# Side-chain swaps in a nanobody against UPF0102 protein Q8A57_03615

The target was the UPF0102 protein Q8A57_03615 from Gammaproteobacteria.

Target sequence: MIFSIKPKHRKLQNPSAGAMAENRARSWLEKQGLQLLEKNYRTTRGEIDLIMQDGDTLVFVEVRMRQNERFATAAQSIDHRKQQRIISTAQHYLQAQGLWEKIPCRFDAICLQRDTDNGNGYRVEWLQNAFS

Starting nanobody sequence: DVQLVESGGGLVQPGGSLRLSCAASGDDFNILLMGWYRQAPGKQRELVATITRNGGTDYADSVKGRFTISRDNAKNTVYLQMNSLRPEDTAVYYCNAHIYTASRPLGQYWGQGTLVTVSS

Predicted complex (target, then binder):
Amino acid sequence: MIFSIKPKHRKLQNPSAGAMAENRARSWLEKQGLQLLEKNYRTTRGEIDLIMQDGDTLVFVEVRMRQNERFATAAQSIDHRKQQRIISTAQHYLQAQGLWEKIPCRFDAICLQRDTDNGNGYRVEWLQNAFS
Amino acid sequence: DVQLVESGGGLVQPGGSLRLSCAASGDDFNILLMGWYRQAPGKQRELVATITRNGGTDYADSVKGRFTISRDNAKNTVYLQMNSLRPEDTAVYYCNAHIYTASRPLGQYWGQGTLVTVSS
């Protein structure tokens, strides 16, 4: 009997709630004119939730889901160590694609919050250039 | 510059299978994303499937479970295996890619299309 071997993915599937948040953020950004190039790009250094194209710029996106508005904005909730891991992972992506120092890049954050006034809606906070 | 060339279209009966291929050629390019779109007569072009360089796939709901996208990075080629074909799958199928070149760092490219006809 030959086992069917799935291709090895470098990314692990997120929990169901996390995957839904990423899909909502992706769809929302696509409506803003961005194009998905890669999702859940993972290395031993860290993970990037979404890698998007915005015109001539590569955009590395961190997605967050919040249950209420008790805490800081999306940018304020990404601590410095997390930021450095995202930057390091983005550098790995650029090098692997042959794009290092060849293409403008930025780091964005998306925070999704369930709209308590509308049980089926989400509020989206999109911070362009959230860190560097 | 970079060109995309599709092949593999044709006439097939319902329930049949076809395999589309799309090869990219040119000087000094890197493919970031490849995919297939289709356009039926009188309709807008719609996404069928995409595949990232790392193998992540997405499919339109109408083709999930019947179509499989794959790529050979060494050959700069993307494939669409189409099984259980239906008359509704009749369309011109277009290869699409997002490609880095020095002169066009995040260019979007389209093939000329290949016709798939599913008819009894």
């Amino acid at each position: 009997m030959i086992f069917s071997i799935k291709p090895k993915h470098r990314k692990l599937q997120n929990p169901s709630a996390g995957a839904m948040a990423e899909n909502r953020a992706r769809s929302w950004l696509e409506k803003q004119g961005l194009q998905l190039l890669e999702k859940n790009y993972r290395t031993t250094r860290g993970e990037i939730d979404l890698i998007m194209q915005d015109g001539d710029t590569l955009v590395f996106v961190e997605v967050r889901m919040r249950q209420n508005e008790r805490f800081a904005t999306a940018a304020q909730s990404i601590d410095h160590r997390k930021q450095q891991r995202i930057i390091s992972t983005a550098q790995h992506y650029l090098q692997a694609q042959g794009l290092w120092e060849k293409i403008p890049c930025r780091f964005d954050a998306i925070c999704l919050q369930r709209d308590t006034d509308n049980g089926n809606g989400y509020r989206v906070e999109w911070l362009q250039n959230a860190f560097s | 510059d970079v060109q995309l060339v599709e092949s593999g279209g044709g006439l097939v009966q319902p329930g049949g299978s076809l395999r589309l291929s799309c090869a990219a050629s040119g000087d000094d390019f890197n493919i970031l994303l490849m995919g297939w779109y289709r356009q039926a007569p009188g309709k807008q072009r719609e996404l069928v499937a995409t595949i990232t360089r790392n193998g992540g796939t997405d499919y339109a709901d109408s083709v999930k479970g019947r179509f499989t996208i794959s790529r050979d990075n060494a050959k700069n080629t993307v494939y669409l295996q189409m099984n259980s074909l239906r008359p509704e799958d009749t369309a011109v199928y277009y290869c699409n890619a997002h490609i880095y070149t020095a002169s066009r760092p995040l260019g979007q490219y389209w093939g000329q299309g290949t016709l798939v006809t599913v008819s009894s």

Every structure and outcome described here came from computed predictions, not from measurements.

1. The first design combined R53H and L106V, which produced much weaker predicted binding than the starting baseline. The binder's R53, in CDR2, had hydrogen-bonded to target Q97. Its L106, in CDR3, had packed against target Q53, D56, T57 and I103, with a backbone hydrogen bond to Q53. The variant docked differently: H53 made a backbone hydrogen bond to target D56, and V106 lay against target Q97. Because the whole pose changed, the loss could not be traced to one contact.

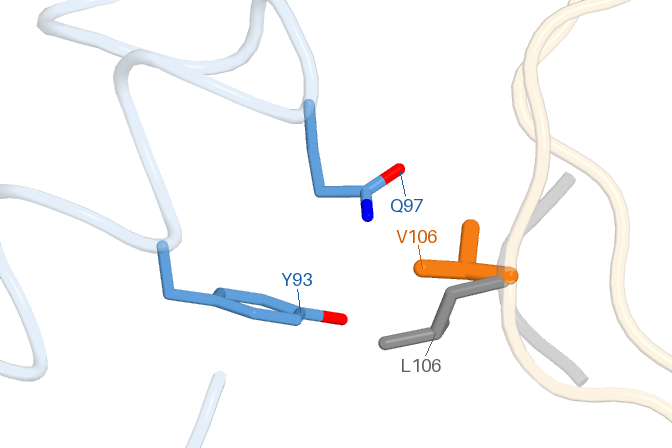
L106V near target Y93 and Q97, with the old binder laid onto the new pose, the old side chain in gray, the new one in orange and target residues in blue. Each close-up shows one of several predicted models, with close polar atoms joined by dashes; the discussion ignores those that don't recur across predictions.

2. With N30G and L33N, both in CDR1, predicted affinity sank far below the baseline. The binder's N30 had hydrogen-bonded to the backbone of target Q97, and L33 had rested on target Q35. The variant could not be placed on the target with confidence. Glycine has no side chain to offer a hydrogen bond, and asparagine is much more polar than leucine, so either swap could have been responsible.

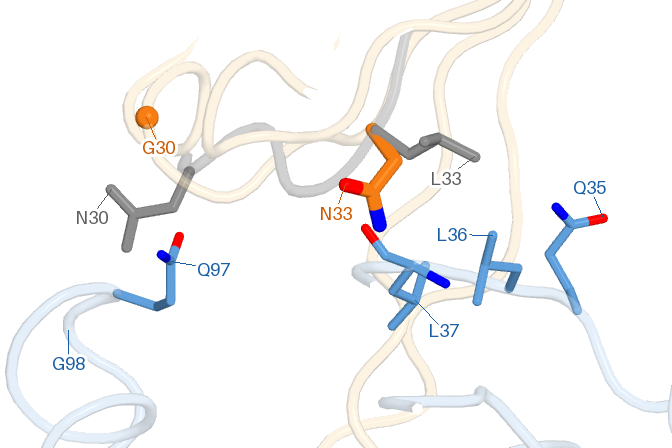
L33N and N30G laid onto the earlier pose, near target Q35, L37 and Q97.

3. Judged against the baseline, the design with L32H and P105R had a far looser predicted hold on the target. The binder's L32, in CDR1, had sat among target L37, Q97 and L99, while P105, in CDR3, had touched target I103. No reliable pose emerged. Both swaps put polar groups where the partners had been mostly hydrophobic, a plausible mismatch.

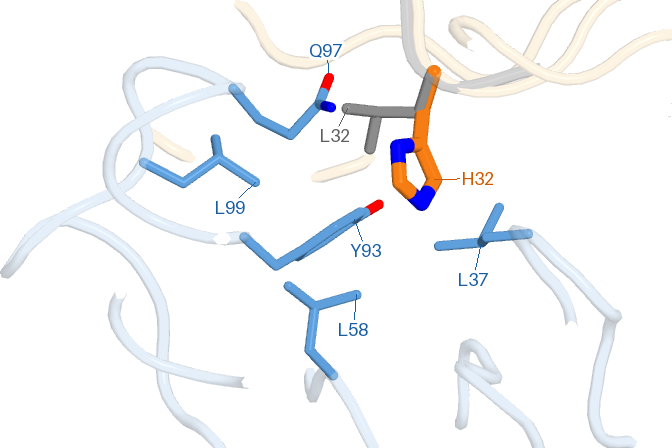
L32H laid onto the earlier pose, near target L37, Q97 and L99.

4. The neighbouring swaps P105V and L106K gave much weaker computed binding. Both original binder residues had contacted target I103, and the variant's placement was too uncertain to show new contacts. Lysine might have seemed a good partner for the acidic target D56, but burying a charge beside an isoleucine may have cost more than it returned.

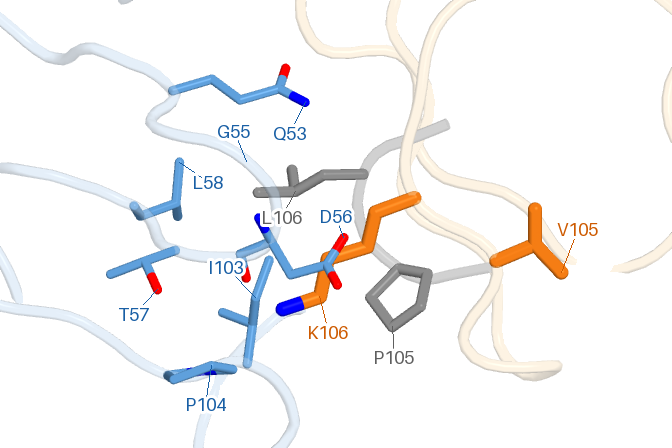
L106K and P105V laid onto the earlier pose, near target Q53, D56 and I103.

5. For L32S with L106R, expected affinity fell well below the baseline. The binder's two leucines had covered target L37, L99 and I103 between them, and the variant had no dependable pose. Serine was probably too small and polar, or arginine too long and charged, to replace that packing. The starting sequence remained the baseline.

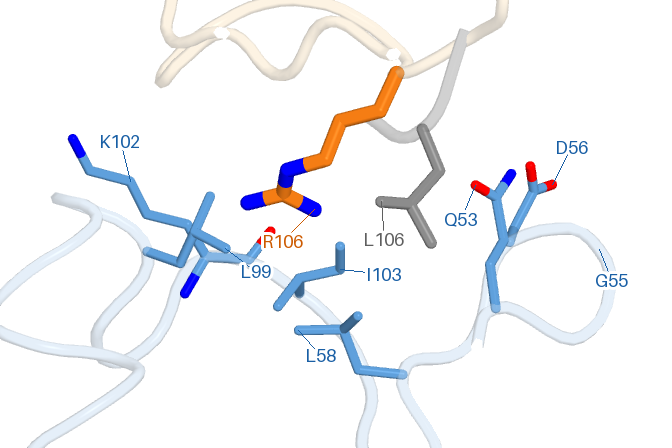
L106R laid onto the earlier pose, near target Q53, D56 and I103.

6. The CDR2 swaps R53T and G56S made the predicted hold firmer than the baseline's. The binder's T53 hydrogen-bonded to target Q97 as arginine had, and S56 packed against target K39, where glycine had made no steady contact. Elsewhere, binder N30 lost its hydrogen bond to the backbone of target Q97. A short side chain gives up less freedom than arginine to make the same bond, which may have helped, as may the added contact. Both swaps were carried forward.

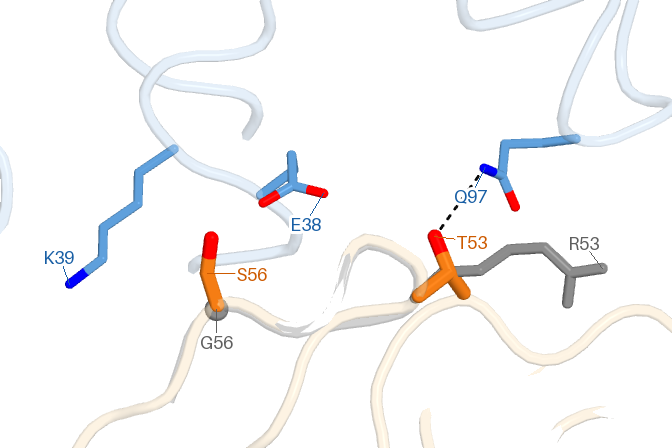
R53T and G56S with target E38, K39 and Q97.

7. N54F in CDR2 and H98F in CDR3 produced tighter predicted binding. In the baseline, binder N54 had packed only against target E38. F54 kept that contact, made a backbone hydrogen bond to E38 and reached target Y41, Y93, A96 and Q97. Binder F98 stayed on target Q35 and L37, trading histidine's hydrogen bond to target Q53 for packing. The binder's N30 also regained its bond to the backbone of target Q97, and T53 now packed against that residue. An aromatic ring plausibly suited the two target tyrosines, one on a strand and one on a helix, although the two swaps were not tested apart. Both joined the baseline.

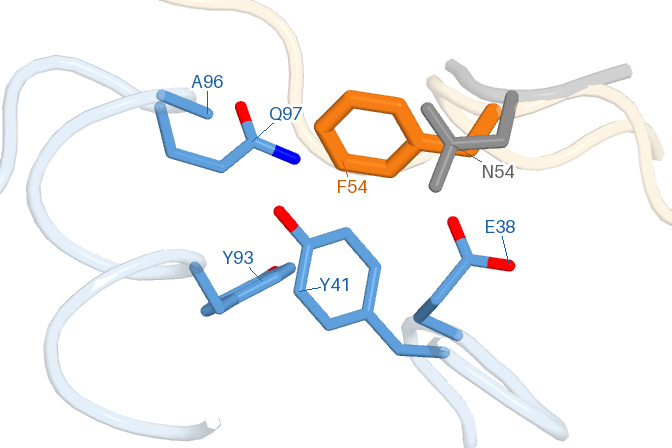
N54F with target E38, Y41, Y93, A96 and Q97.

8. With P105I and L106V, modelled affinity dropped below the baseline. The binder's P105 had only grazed target I103, whereas I105 packed against target D56. V106 kept the backbone hydrogen bond and packing with target Q53 but lost leucine's contacts with D56, T57 and I103. Valine, one carbon shorter, apparently lacked the reach. New contacts from binder L32 to target L99 and from binder Y100 to target I103 did not make up the difference.

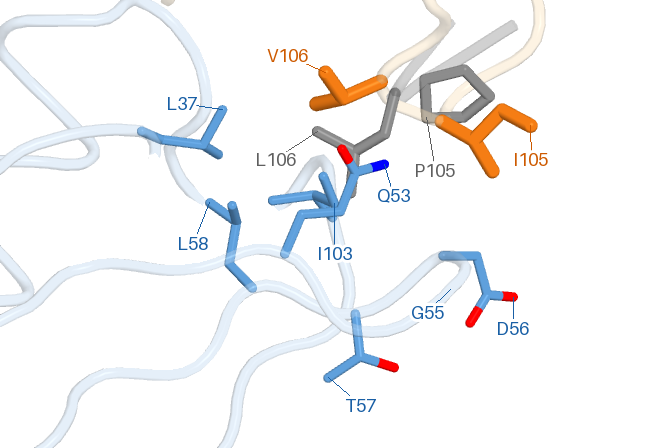
L106V and P105I with target Q53, D56, T57 and I103.

9. Set against the baseline, the L32F and L106Y design was predicted to hold the target far more loosely. Binder L32 had lain against target L37 and Q97, and L106 against target Q53, D56, T57 and I103. No trustworthy pose was found with the two rings in their place. One or both sites may have had too little room for a rigid aromatic side chain.

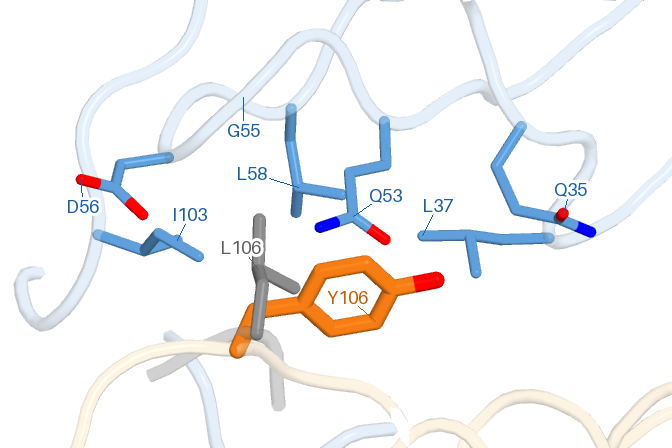
L106Y laid onto the earlier pose, near target L37, Q53, D56 and I103.

10. L33V in CDR1 and T57W in CDR2 led to much weaker predicted binding. Binder L33 had brushed target Q35, L36 and L37, and V33 packed against L37. Binder W57, like the threonine before it, hardly reached target K39. Elsewhere, the binder lost the packing of T52 on target L37, the backbone hydrogen bond from F54 to target E38, and the contact of L106 with target D56. It gained a hydrogen bond from S56 to target E38 and packing of L106 on target L37. The swapped residues' own contacts did not explain so large a drop, which may have reflected these wider shifts.

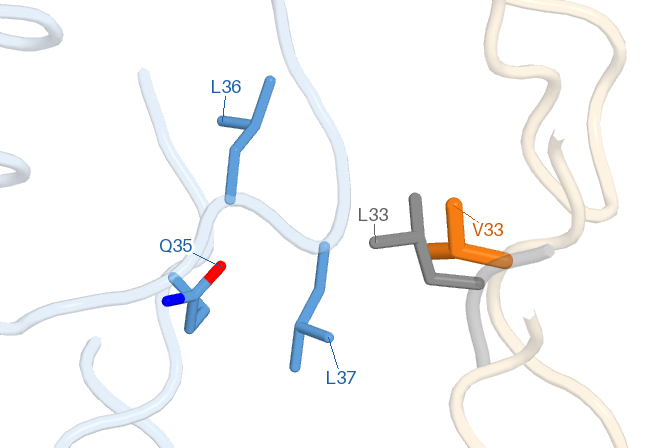
L33V with target Q35, L36 and L37.

11. The predicted affinity of the design with T52Y and T53L sank far below the baseline. These binder threonines had hydrogen-bonded to target E38 and Q97, respectively. Y52 spread over target L36, L37, E38 and K39, and L53 still touched target Q97, but both hydrogen bonds were gone. So was the bond from binder N30 to the backbone of target Q97, while binder L33 gained packing on target L37. Broader packing was apparently a poor exchange for these polar contacts.

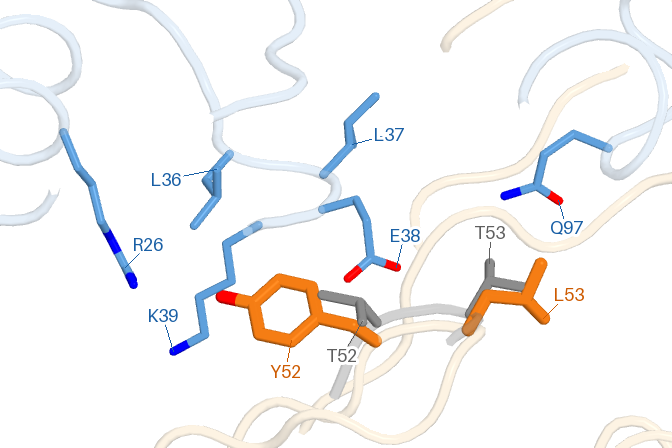
T52Y and T53L with target L36, L37, E38, K39 and Q97.

12. Judged against the baseline, the CDR1 swaps N30Q and I31L gave a firmer computed hold. Binder Q30 gave up asparagine's hydrogen bond to the backbone of target Q97 and lay against target G98 and L99. Binder L31 made a backbone hydrogen bond to Q97, which isoleucine had only skimmed. Binder L33 gained packing on target L37, and L106 lost its contact with target T57. The pair may have let CDR1 reach the target's loop while staying tied to the end of the adjoining helix. This design became the baseline.

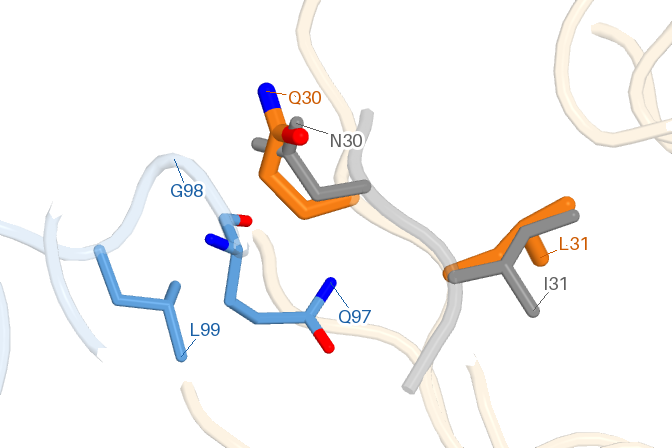
N30Q and I31L with target Q97, G98 and L99.

13. F54W with L106Y produced much weaker modelled binding. In the baseline, binder F54 fitted against target E38, Y41, Y93 and A96, and L106 against target Q53, D56 and I103. The variant had no credible pose. Both swaps added bulk at well-packed positions, so crowding was a reasonable suspicion, but L106Y had also been in design 9 and the effect of tryptophan itself remained unknown.

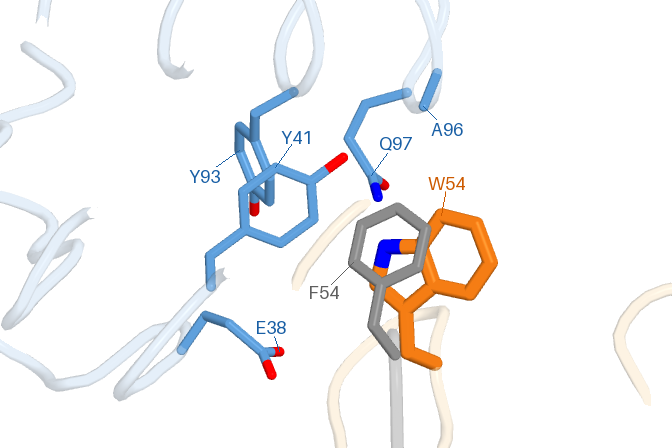
F54W laid onto the earlier pose, near target E38, Y41, Y93 and A96.

14. With F54I and L106I, expected affinity fell far below the baseline. The prediction did not settle on a pose. At binder position 54, isoleucine removed the ring that had faced target Y41 and Y93. At 106 it kept leucine's size but moved the branch next to the backbone, which could have spoiled the fit against target Q53, D56 and I103. Hydrophobicity alone seemed insufficient at one or both sites.

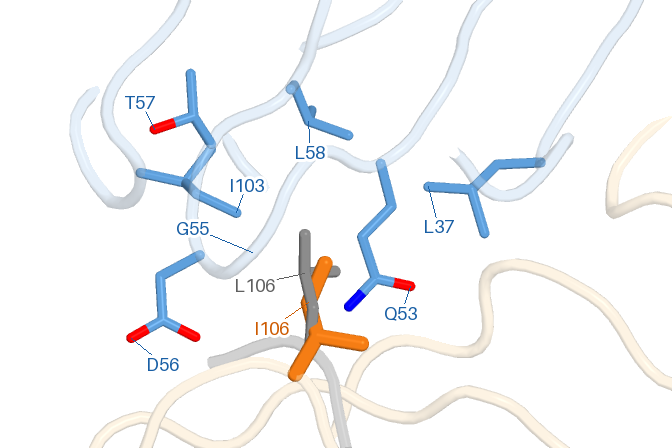
L106I laid onto the earlier pose, near target Q53, D56 and I103.

15. Compared with the baseline, the design carrying L32F and T52E had a much looser predicted hold. Both original binder residues had packed against target L37, and T52 had also hydrogen-bonded to target E38. The new contacts could not be modelled reliably. Glutamate would have brought a negative charge close to that of E38, and phenylalanine may have crowded L37.

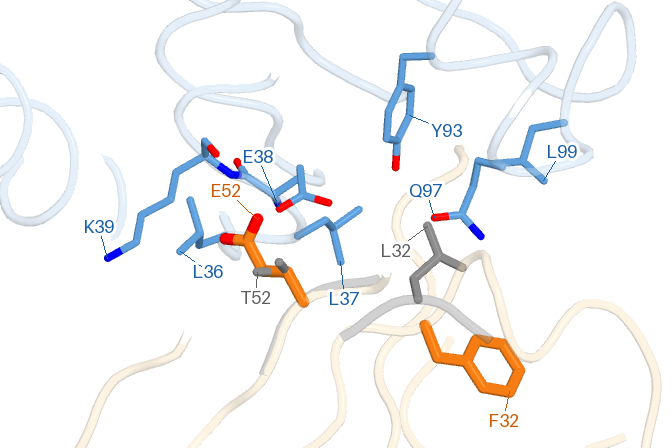
T52E and L32F laid onto the earlier pose, near target L37, E38 and Q97.

16. The CDR2 swaps F54R and D58E resulted in far weaker predicted binding. Binder D58 had formed salt bridges with target R26 and K39, while F54 had covered target Y41, Y93 and A96. No convincing pose remained. Glutamate kept the charge, but its extra length may have misplaced the salt bridges, and arginine may have suited the largely hydrophobic patch poorly.

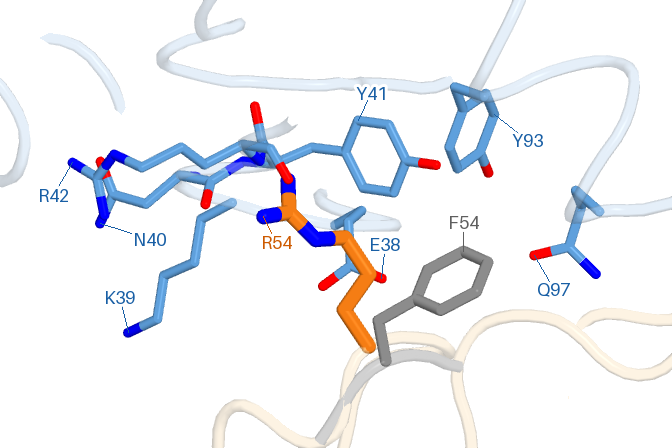
F54R laid onto the earlier pose, near target E38, Y41, R42 and Y93.

17. For L32F with Y100W, computed affinity dropped far below the baseline. The binder's Y100, in CDR3, had packed against target L99 and K102 and hydrogen-bonded to the backbone of K102. The variant's position on the target was uncertain. Tryptophan is larger than tyrosine and lacks its hydroxyl, so it may have broken that bond, though a ring at binder position 32, beside target L37 and Q97, could equally have caused the loss.

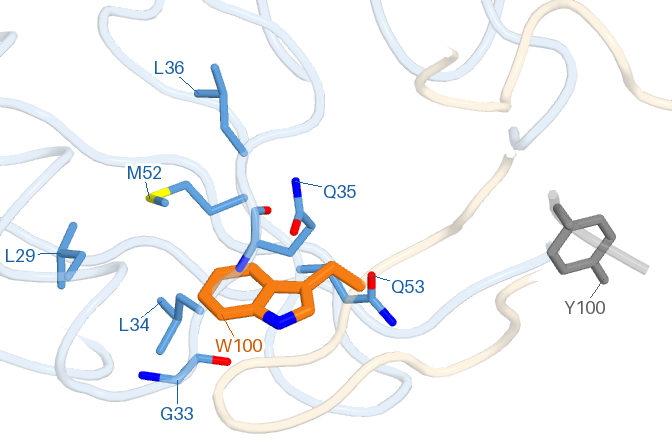
Y100W laid onto the earlier pose, near target L34, Q35, L36 and Q53.

Design 12 was the best overall and was predicted to bind far better than the starting nanobody. It carried N30Q, I31L, R53T, N54F, G56S and H98F.

Final sequence: DVQLVESGGGLVQPGGSLRLSCAASGDDFQLLLMGWYRQAPGKQRELVATITTFGSTDYADSVKGRFTISRDNAKNTVYLQMNSLRPEDTAVYYCNAFIYTASRPLGQYWGQGTLVTVSS

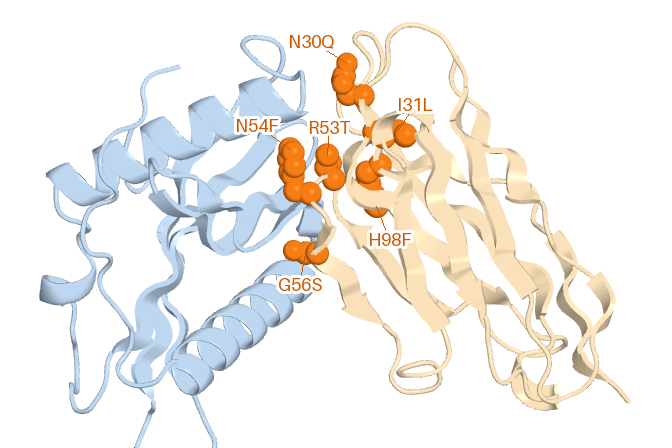
The whole final complex, with the target in pale blue, the binder in pale orange and the side chains that differ from the start as orange spheres.

The predictions favored an interface built from all three CDRs, although preferences at single positions remained inferences because every design changed two residues. In CDR2, they favored threonines at 52 and 53 to hydrogen-bond with target E38 and Q97, and phenylalanine at 54 against target Y41, Y93 and A96. A small serine at 56 sat by target K39, and aspartate at 58 paired with target R26 and K39.

In CDR1, the preferred residues were glutamine at 30 against target G98 and L99, leucine at 31 with a backbone hydrogen bond to target Q97, and leucines at 32 and 33 on target L37. In CDR3, they were phenylalanine at 98 over target Q35 and L37, tyrosine at 100 by target L99 and K102, proline at 105, and leucine at 106 spanning target Q53, D56 and I103.

Every design that replaced binder L32 or L106 fared worse, whether the substitute was smaller, aromatic, polar or charged. The predictions also argued against trading the threonines' hydrogen bonds for bulk, placing an acid beside target E38, or putting charges on hydrophobic patches. They favored closely fitting hydrophobic side chains, with short polar and acidic ones meeting the target's polar groups.